Mutations in a minibinder against a bacterial pyridoxamine 5'-phosphate oxidase family protein

The binder covers a surface of this pyridoxamine 5'-phosphate oxidase family protein where hydrophobic strand residues lie among loops and short helices bearing polar and charged side chains. The binder has 80 residues and meets that surface with two helices. All structures and binding effects described here are computed, and none has been measured.

Target sequence: MSDDRQQVLKNIAGLFESQNLAVLSTQKDNQPYSNLVAFASSSDLKYFYFLTPNTTRKYEHLTANPKVSILVHDSQNKADDFYNAVSVTGTGVSEEIDKSMAQKALDLYLKKHPDLKDFSRAPTTAFIRISIKRYFMVNRFQNVVDVKP

Starting binder sequence: SKENERRIRELELLLESALEEIFQSMEEAEELLEELKKTGDGGEREKILEKIKDAAFALAGNFEMYISLRKALEKRRAQN

The predicted pose of the binder on its target:
Amino acid sequence: MSDDRQQVLKNIAGLFESQNLAVLSTQKDNQPYSNLVAFASSSDLKYFYFLTPNTTRKYEHLTANPKVSILVHDSQNKADDFYNAVSVTGTGVSEEIDKSMAQKALDLYLKKHPDLKDFSRAPTTAFIRISIKRYFMVNRFQNVVDVKP
Amino acid sequence: SKENERRIRELELLLESALEEIFQSMEEAEELLEELKKTGDGGEREKILEKIKDAAFALAGNFEMYISLRKALEKRRAQN
């Protein structure tokens, strides 16, 4: 295992620790769709979690085609972001997990997002896990790195 | 605090995203109603009516999310 891979994974973990929102990309009928989600990641970076009502179009898209991507960044659209901003794209496969069977993952999610506790308890709120296949990190001056978690 | 201000901004962004989903679901329902007006076959009308029912459930879910986010935002704003 190279030191470069470990440093990239540490940088990804740091970004995910500092950021609370991600862009989720789904698709239906070959049409991409993007929206914001409040996310949490597992410490090994293999899993990415979010909540959604189970009656939404987003939920329907995920059940029809589970292949998704996520984008997390720390850019504030300011001049110095040009030099300092990091963005990470993750690609993977989504699935709904049973909240009663995944209490550790739900606890991790709600520790990051305590404002969503009541929302998480609604029977119609689905808990989605993405199994990440690859990360792509872009940092200063478009330095692109590709890593498997 | 700076962390509280950041959480407020994040909830505001999530709230706007939920509102956009509501508008998209409403537009879909409107399109289905227009399709129903043009459709005479009873079997095809029933299929369209089922899609309208599904759109109504999607709207209910989007409103539940919006209301939950709005309550969370108001609670955060009260903390200053």

Every mutation is in the binder. Each design is built from and compared with the reference, meaning the best design so far, initially the starting binder.

In the presence of Glu21→Met and Met65→Glu, predicted binding appears unaffected. On the first helix, position 21 gives up its salt bridge to target Lys58 and packs against target Asn35. On the second, Glu65 loses contact with target Phe119 but pairs with that same lysine, so one salt bridge may compensate for the other.

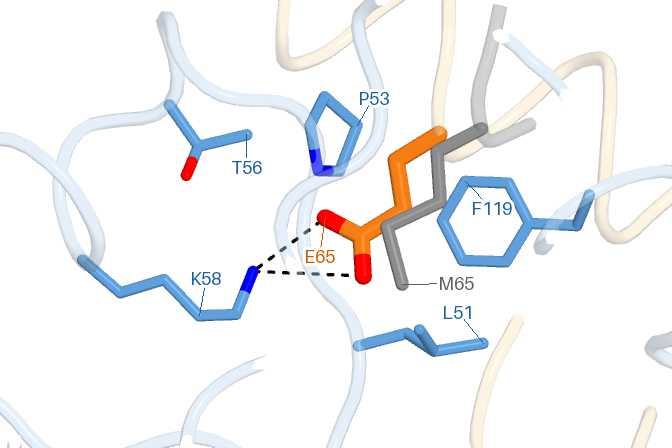
Met65→Glu near target Pro53, Lys58 and Phe119, with the old side chain gray, the new one orange and target residues blue. Throughout, dashed lines are the polar contacts of just the one model drawn; only those that persist from model to model count as bonds in the text.

The Leu13→Ala, Gln24→Arg variant is predicted to bind about as well as the reference. Alanine only grazes target Leu21, which the leucine packed against. Arg24 lies against target Tyr33 and Arg57, losing the hydrogen bond to the tyrosine and bringing positive charges together. Binder Glu21 takes over that bond, perhaps offsetting the cost.

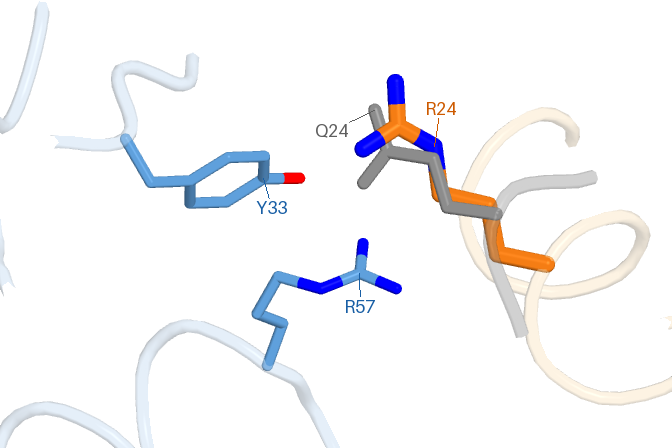
Gln24→Arg beside target Tyr33 and Arg57.

Where Ser17→Asn and Phe57→Lys are made, computed affinity is preserved. Asn17 packs on target Leu36 and hydrogen-bonds to its backbone, which serine scarcely reached. Position 57 meanwhile loses its backbone hydrogen bond to target Thr55, and the two changes may cancel.

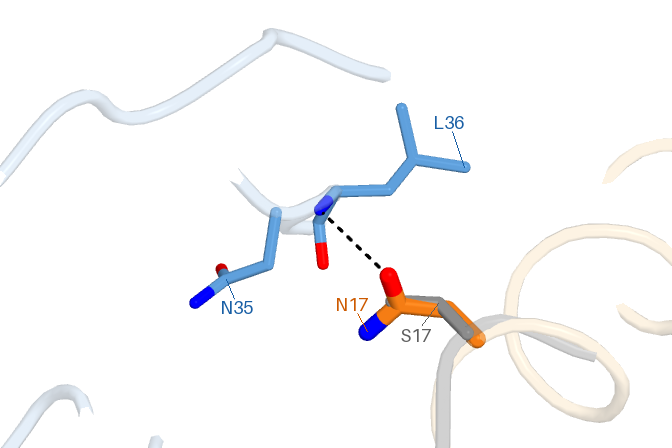
Ser17→Asn beside target Asn35 and Leu36.

The design carrying Glu21→Ile and Glu28→Gln matches the reference in modelled binding. Salt bridges to target Lys58 and Arg57 both disappear, as does the backbone bond from binder Phe57, while Ile21 packs on target Asn35. Exposed salt bridges compete with water, which may explain the tolerance.

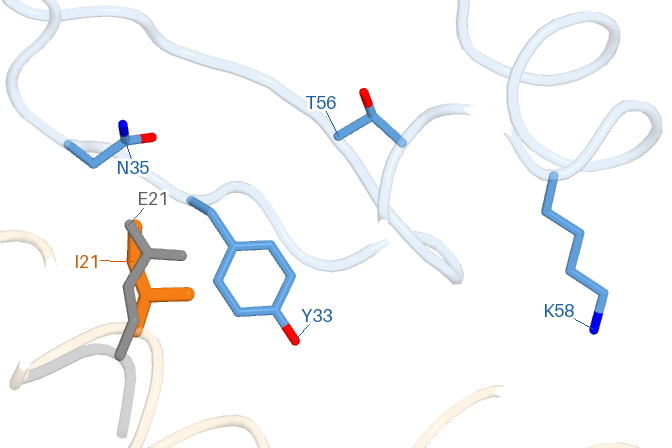
Glu21→Ile among target Tyr33, Asn35, Thr56 and Lys58.

With Ser25→Gly and Ser68→Phe, predicted binding is enhanced, and this design becomes the reference. Position 25 makes no steady contact before or after. Ser68 touched only target Phe119, whereas the ring covers target Asp118, Phe119 and Ala122, and binder Lys75 gains a salt bridge to Asp118. Burying more surface is the likely benefit, although neither mutation is tested alone.

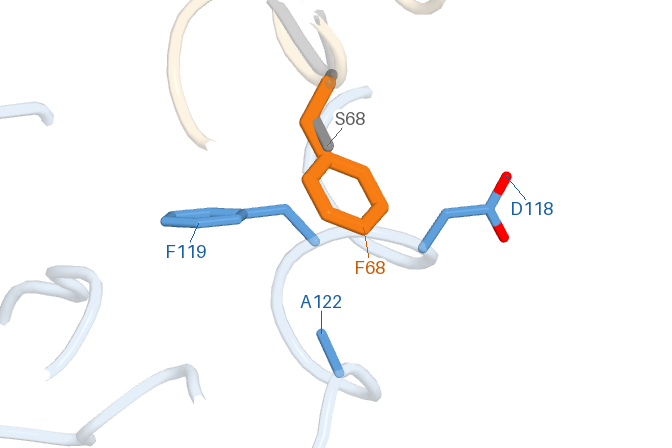
Ser68→Phe against target Asp118, Phe119 and Ala122.

The Arg6→Phe, Gly61→Asn variant is a weaker predicted binder than the reference. Phenylalanine cannot reproduce the arginine's hydrogen bond to the backbone of target Ser18. Asn61 bonds to target Thr55 and Thr124, but binder residues 57 and 58 lose their backbone bonds to Thr55, and binder Glu21 loses its salt bridge. A side chain at 61 may crowd a close approach that glycine permits.

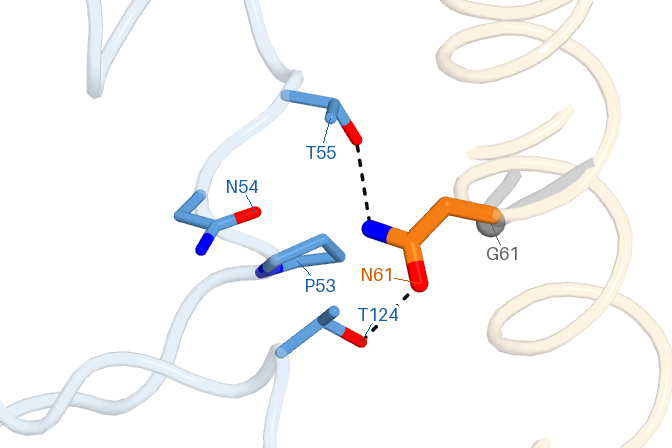
Gly61→Asn near target Thr55 and Thr124, with the old binder laid onto the new pose.

Where Leu49→Arg and Asn62→Phe are made, computed affinity climbs, and both are carried forward. Neither residue at 49 steadily touches the target. Phe62 packs on target Thr56, which asparagine hardly reached. An aromatic ring suits threonine's methyl group, plausibly explaining the gain even though the salt bridge from binder Lys75 is lost.

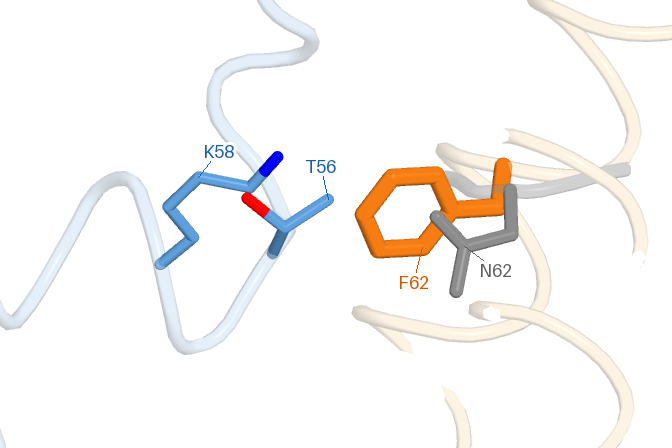
Asn62→Phe beside target Thr56 and Lys58.

The design carrying Glu20→Arg, Gly25→Asp and Ala58→Ser outperforms the reference in predicted binding and replaces it. Position 20 stays out of contact, while Asp25 adds a salt bridge to target Arg57. Ala58 bonded to target Thr55 through its backbone; Ser58 packs on target Thr56 and hydrogen-bonds to the Arg57 backbone. Binder Glu21 and Gln24 also gain bonds to target Tyr33. This polar network probably helps, but the credit cannot be divided.

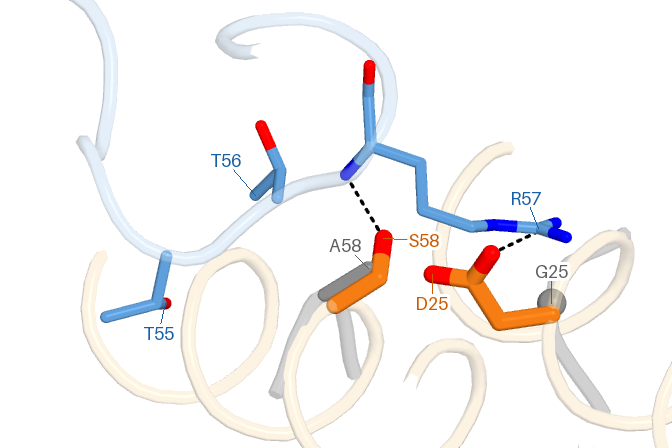
Ala58→Ser and Gly25→Asp around target Thr55, Thr56 and Arg57.

In the presence of Asp54→Arg and Phe57→Lys, modelled binding appears unchanged. Position 54 trades packing on target Arg57 for a salt bridge to target Glu60. Lys57 keeps the bond to target Thr55, which uses its backbone and needs no ring, although binder Gly61 loses its own.

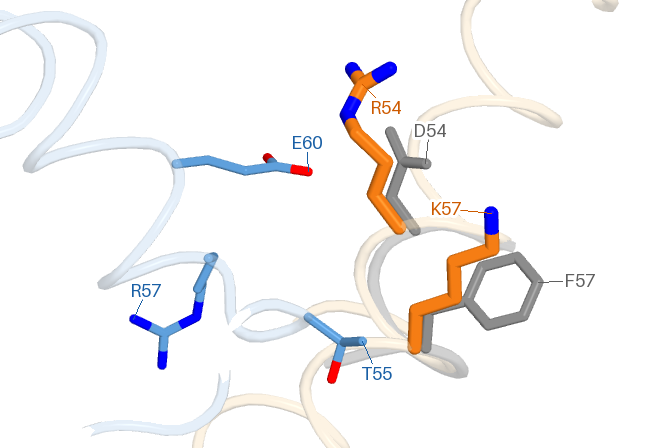
Asp54→Arg and Phe57→Lys near target Thr55, Arg57 and Glu60.

The Glu10→Thr, Met65→Tyr, Arg76→Asn variant is expected to bind more weakly than the reference. Thr10 retains the contacts with target Asn20 and Leu21, and Tyr65 those with target Pro53 and Phe119. Asn76 offers target Asp115 a hydrogen bond in place of a salt bridge and packing. Binder Arg7 switches from the target Lys112 backbone to Asp115, and binder Asp54 and Gly61 lose contacts. No single cause can be isolated.

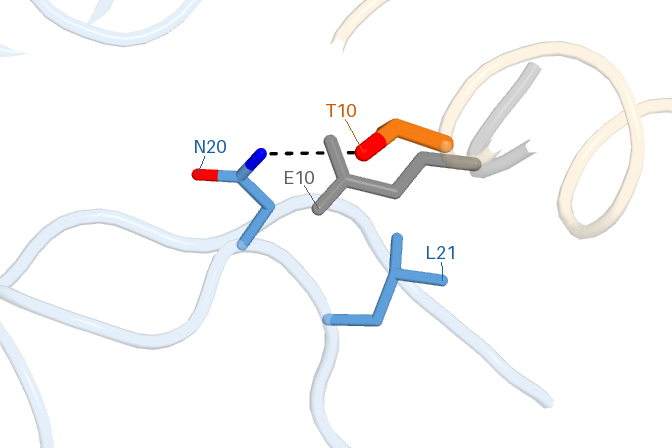
Glu10→Thr beside target Asn20 and Leu21.

Where Arg7→Phe and Met65→Gln are made, predicted affinity slips. Phe7 only brushes target Lys112 and Asp115, and cannot donate the arginine's hydrogen bond to the Lys112 backbone. Gln65 packs where methionine did, while binder Glu21 shifts from target Lys58 to Arg57. Since a polar residue at 65 was tolerated earlier, losing Arg7 is the likelier cause.

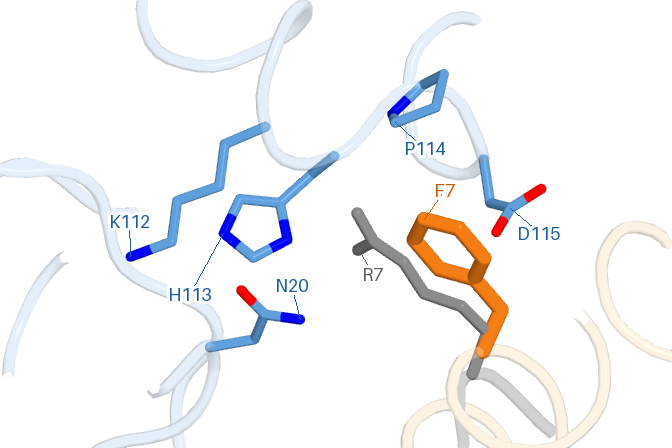
Arg7→Phe near target Lys112, His113, Pro114 and Asp115.

The design carrying Glu34→Ala and Thr39→Ser is on a par with the reference in computed binding. Neither position, in the first helix and the connecting loop respectively, steadily contacts the target before or after. Binder Glu21 and Gln24 lose their contacts with target Tyr33 at no evident cost.

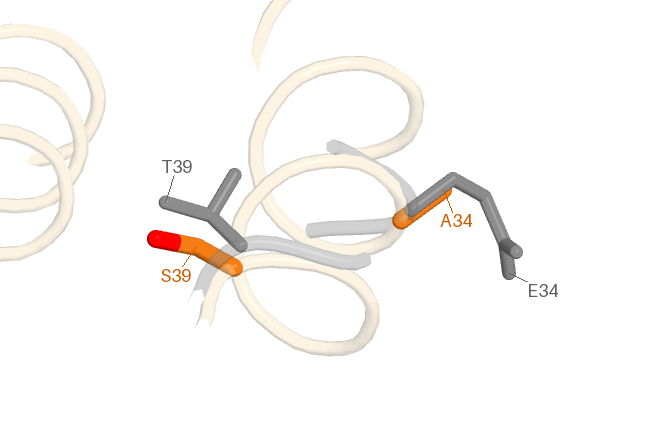
Glu34→Ala and Thr39→Ser, with no target residue close enough to draw.

With Leu14→Asp, Ser58→Val and Phe62→His, predicted binding is greatly diminished. The binder cannot be placed reliably, so its new contacts are unknown. Leu14 rested on target Leu21, Leu36 and Val37, where burying a charge should be costly. Valine also removes the Ser58 hydroxyl, and histidine puts a more polar ring where Phe62 covered target Thr56 and Lys58. Any of these could contribute.

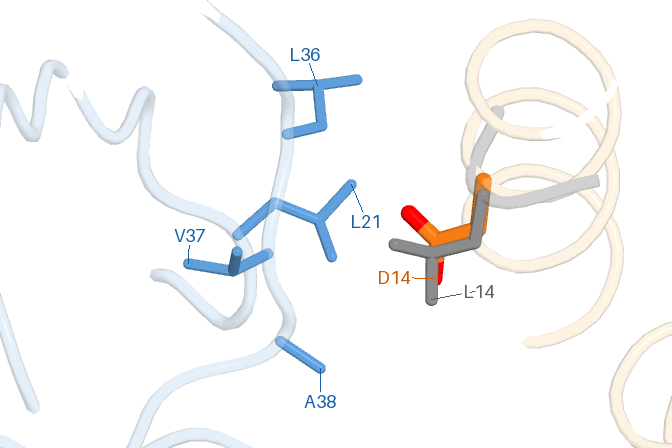
Leu14→Asp near target Leu21, Leu36, Val37 and Ala38, with the variant laid onto the earlier design's pose.

The Met26→Ala, Phe57→Lys variant is essentially no different from the reference in predicted binding. Position 26 remains outside the interface. Binder residues 57 and 61 lose their backbone bonds to target Thr55, while binder Ser58 gains packing on target Arg57. The ring at 57 again seems dispensable.

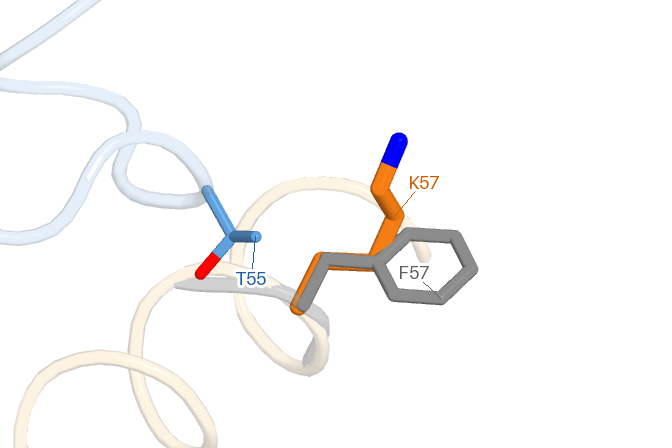
Phe57→Lys beside target Thr55.

Where Lys2→Ala, Asp54→Arg and Met65→Glu are made, modelled affinity holds steady. Position 2 makes no steady contact. Arg54 again leaves target Arg57 to pair with target Glu60, though it also nears the like charge of target Lys28. Glu65 keeps methionine's packing on target Pro53 and Phe119, suggesting that a long, flexible side chain suffices here.

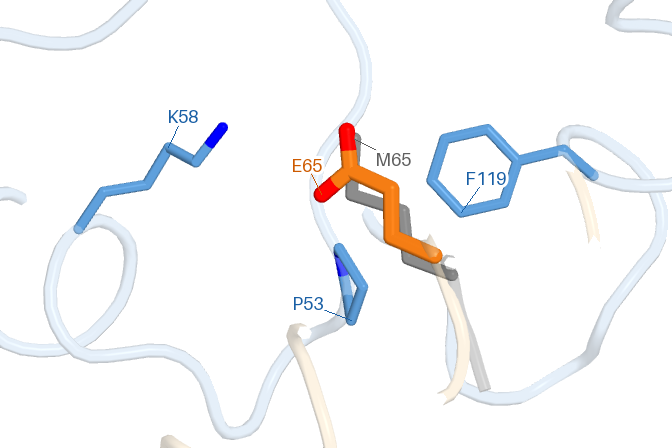
Met65→Glu among target Pro53, Lys58 and Phe119.

The design carrying Leu14→Phe and Glu21→Phe underperforms the reference in predicted binding. Phe14 keeps target Leu36 and Val37 but exchanges Leu21 for Ala38. Phe21 packs on target Asn35 and Lys58, giving up the salt bridge and the bond to target Tyr33. Smaller hydrophobic residues at 21 were tolerated in the starting binder, so ring bulk at either position may matter more than the lost charge.

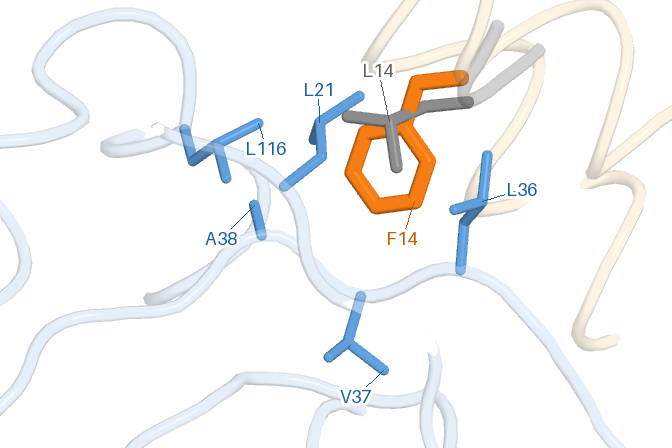
Leu14→Phe among target Leu21, Leu36, Val37, Ala38 and Leu116.

The best design overall combines Glu20→Arg, Ser25→Asp (by way of glycine), Leu49→Arg, Ala58→Ser, Asn62→Phe and Ser68→Phe. It is predicted to bind far better than the starting binder, with a confidently modelled interface.

Final binder sequence: SKENERRIRELELLLESALREIFQDMEEAEELLEELKKTGDGGEREKIREKIKDAAFSLAGFFEMYIFLRKALEKRRAQN

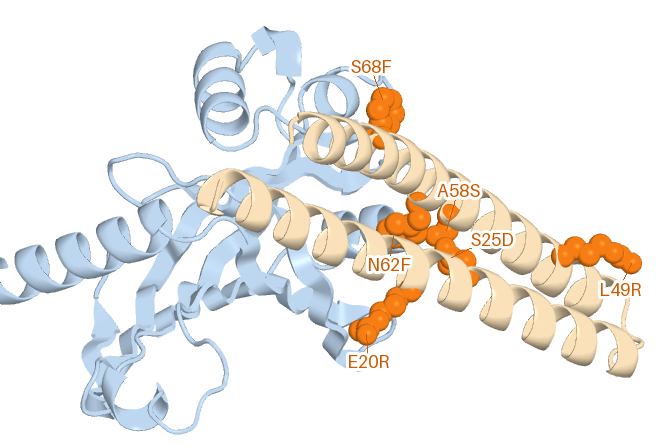
The final complex, with the target pale blue, the binder pale orange and side chains that differ from the start as orange spheres.

For this target, the predictions favor hydrophobic packing at three sites: binder Leu14 on target Leu21, Leu36 and Val37, binder Phe62 on target Thr56 and Lys58, and binder Phe68 on target Asp118, Phe119 and Ala122. Around target Arg57, they favor an acid at binder position 25 and a small hydrogen-bonding residue at 58. They also favor keeping binder Gly61 beside target Thr55, Arg6 and Arg7 as donors to the target backbone, and Arg76 opposite target Asp115. Binder positions 54 and 57 tolerate substitution, and 65 accepts glutamate.

The predictions argue against a charge at 14, aromatic rings at 6 and 7 or at 14 and 21 together, and added bulk at 61. Because every design combines mutations, these preferences for individual positions remain inferences.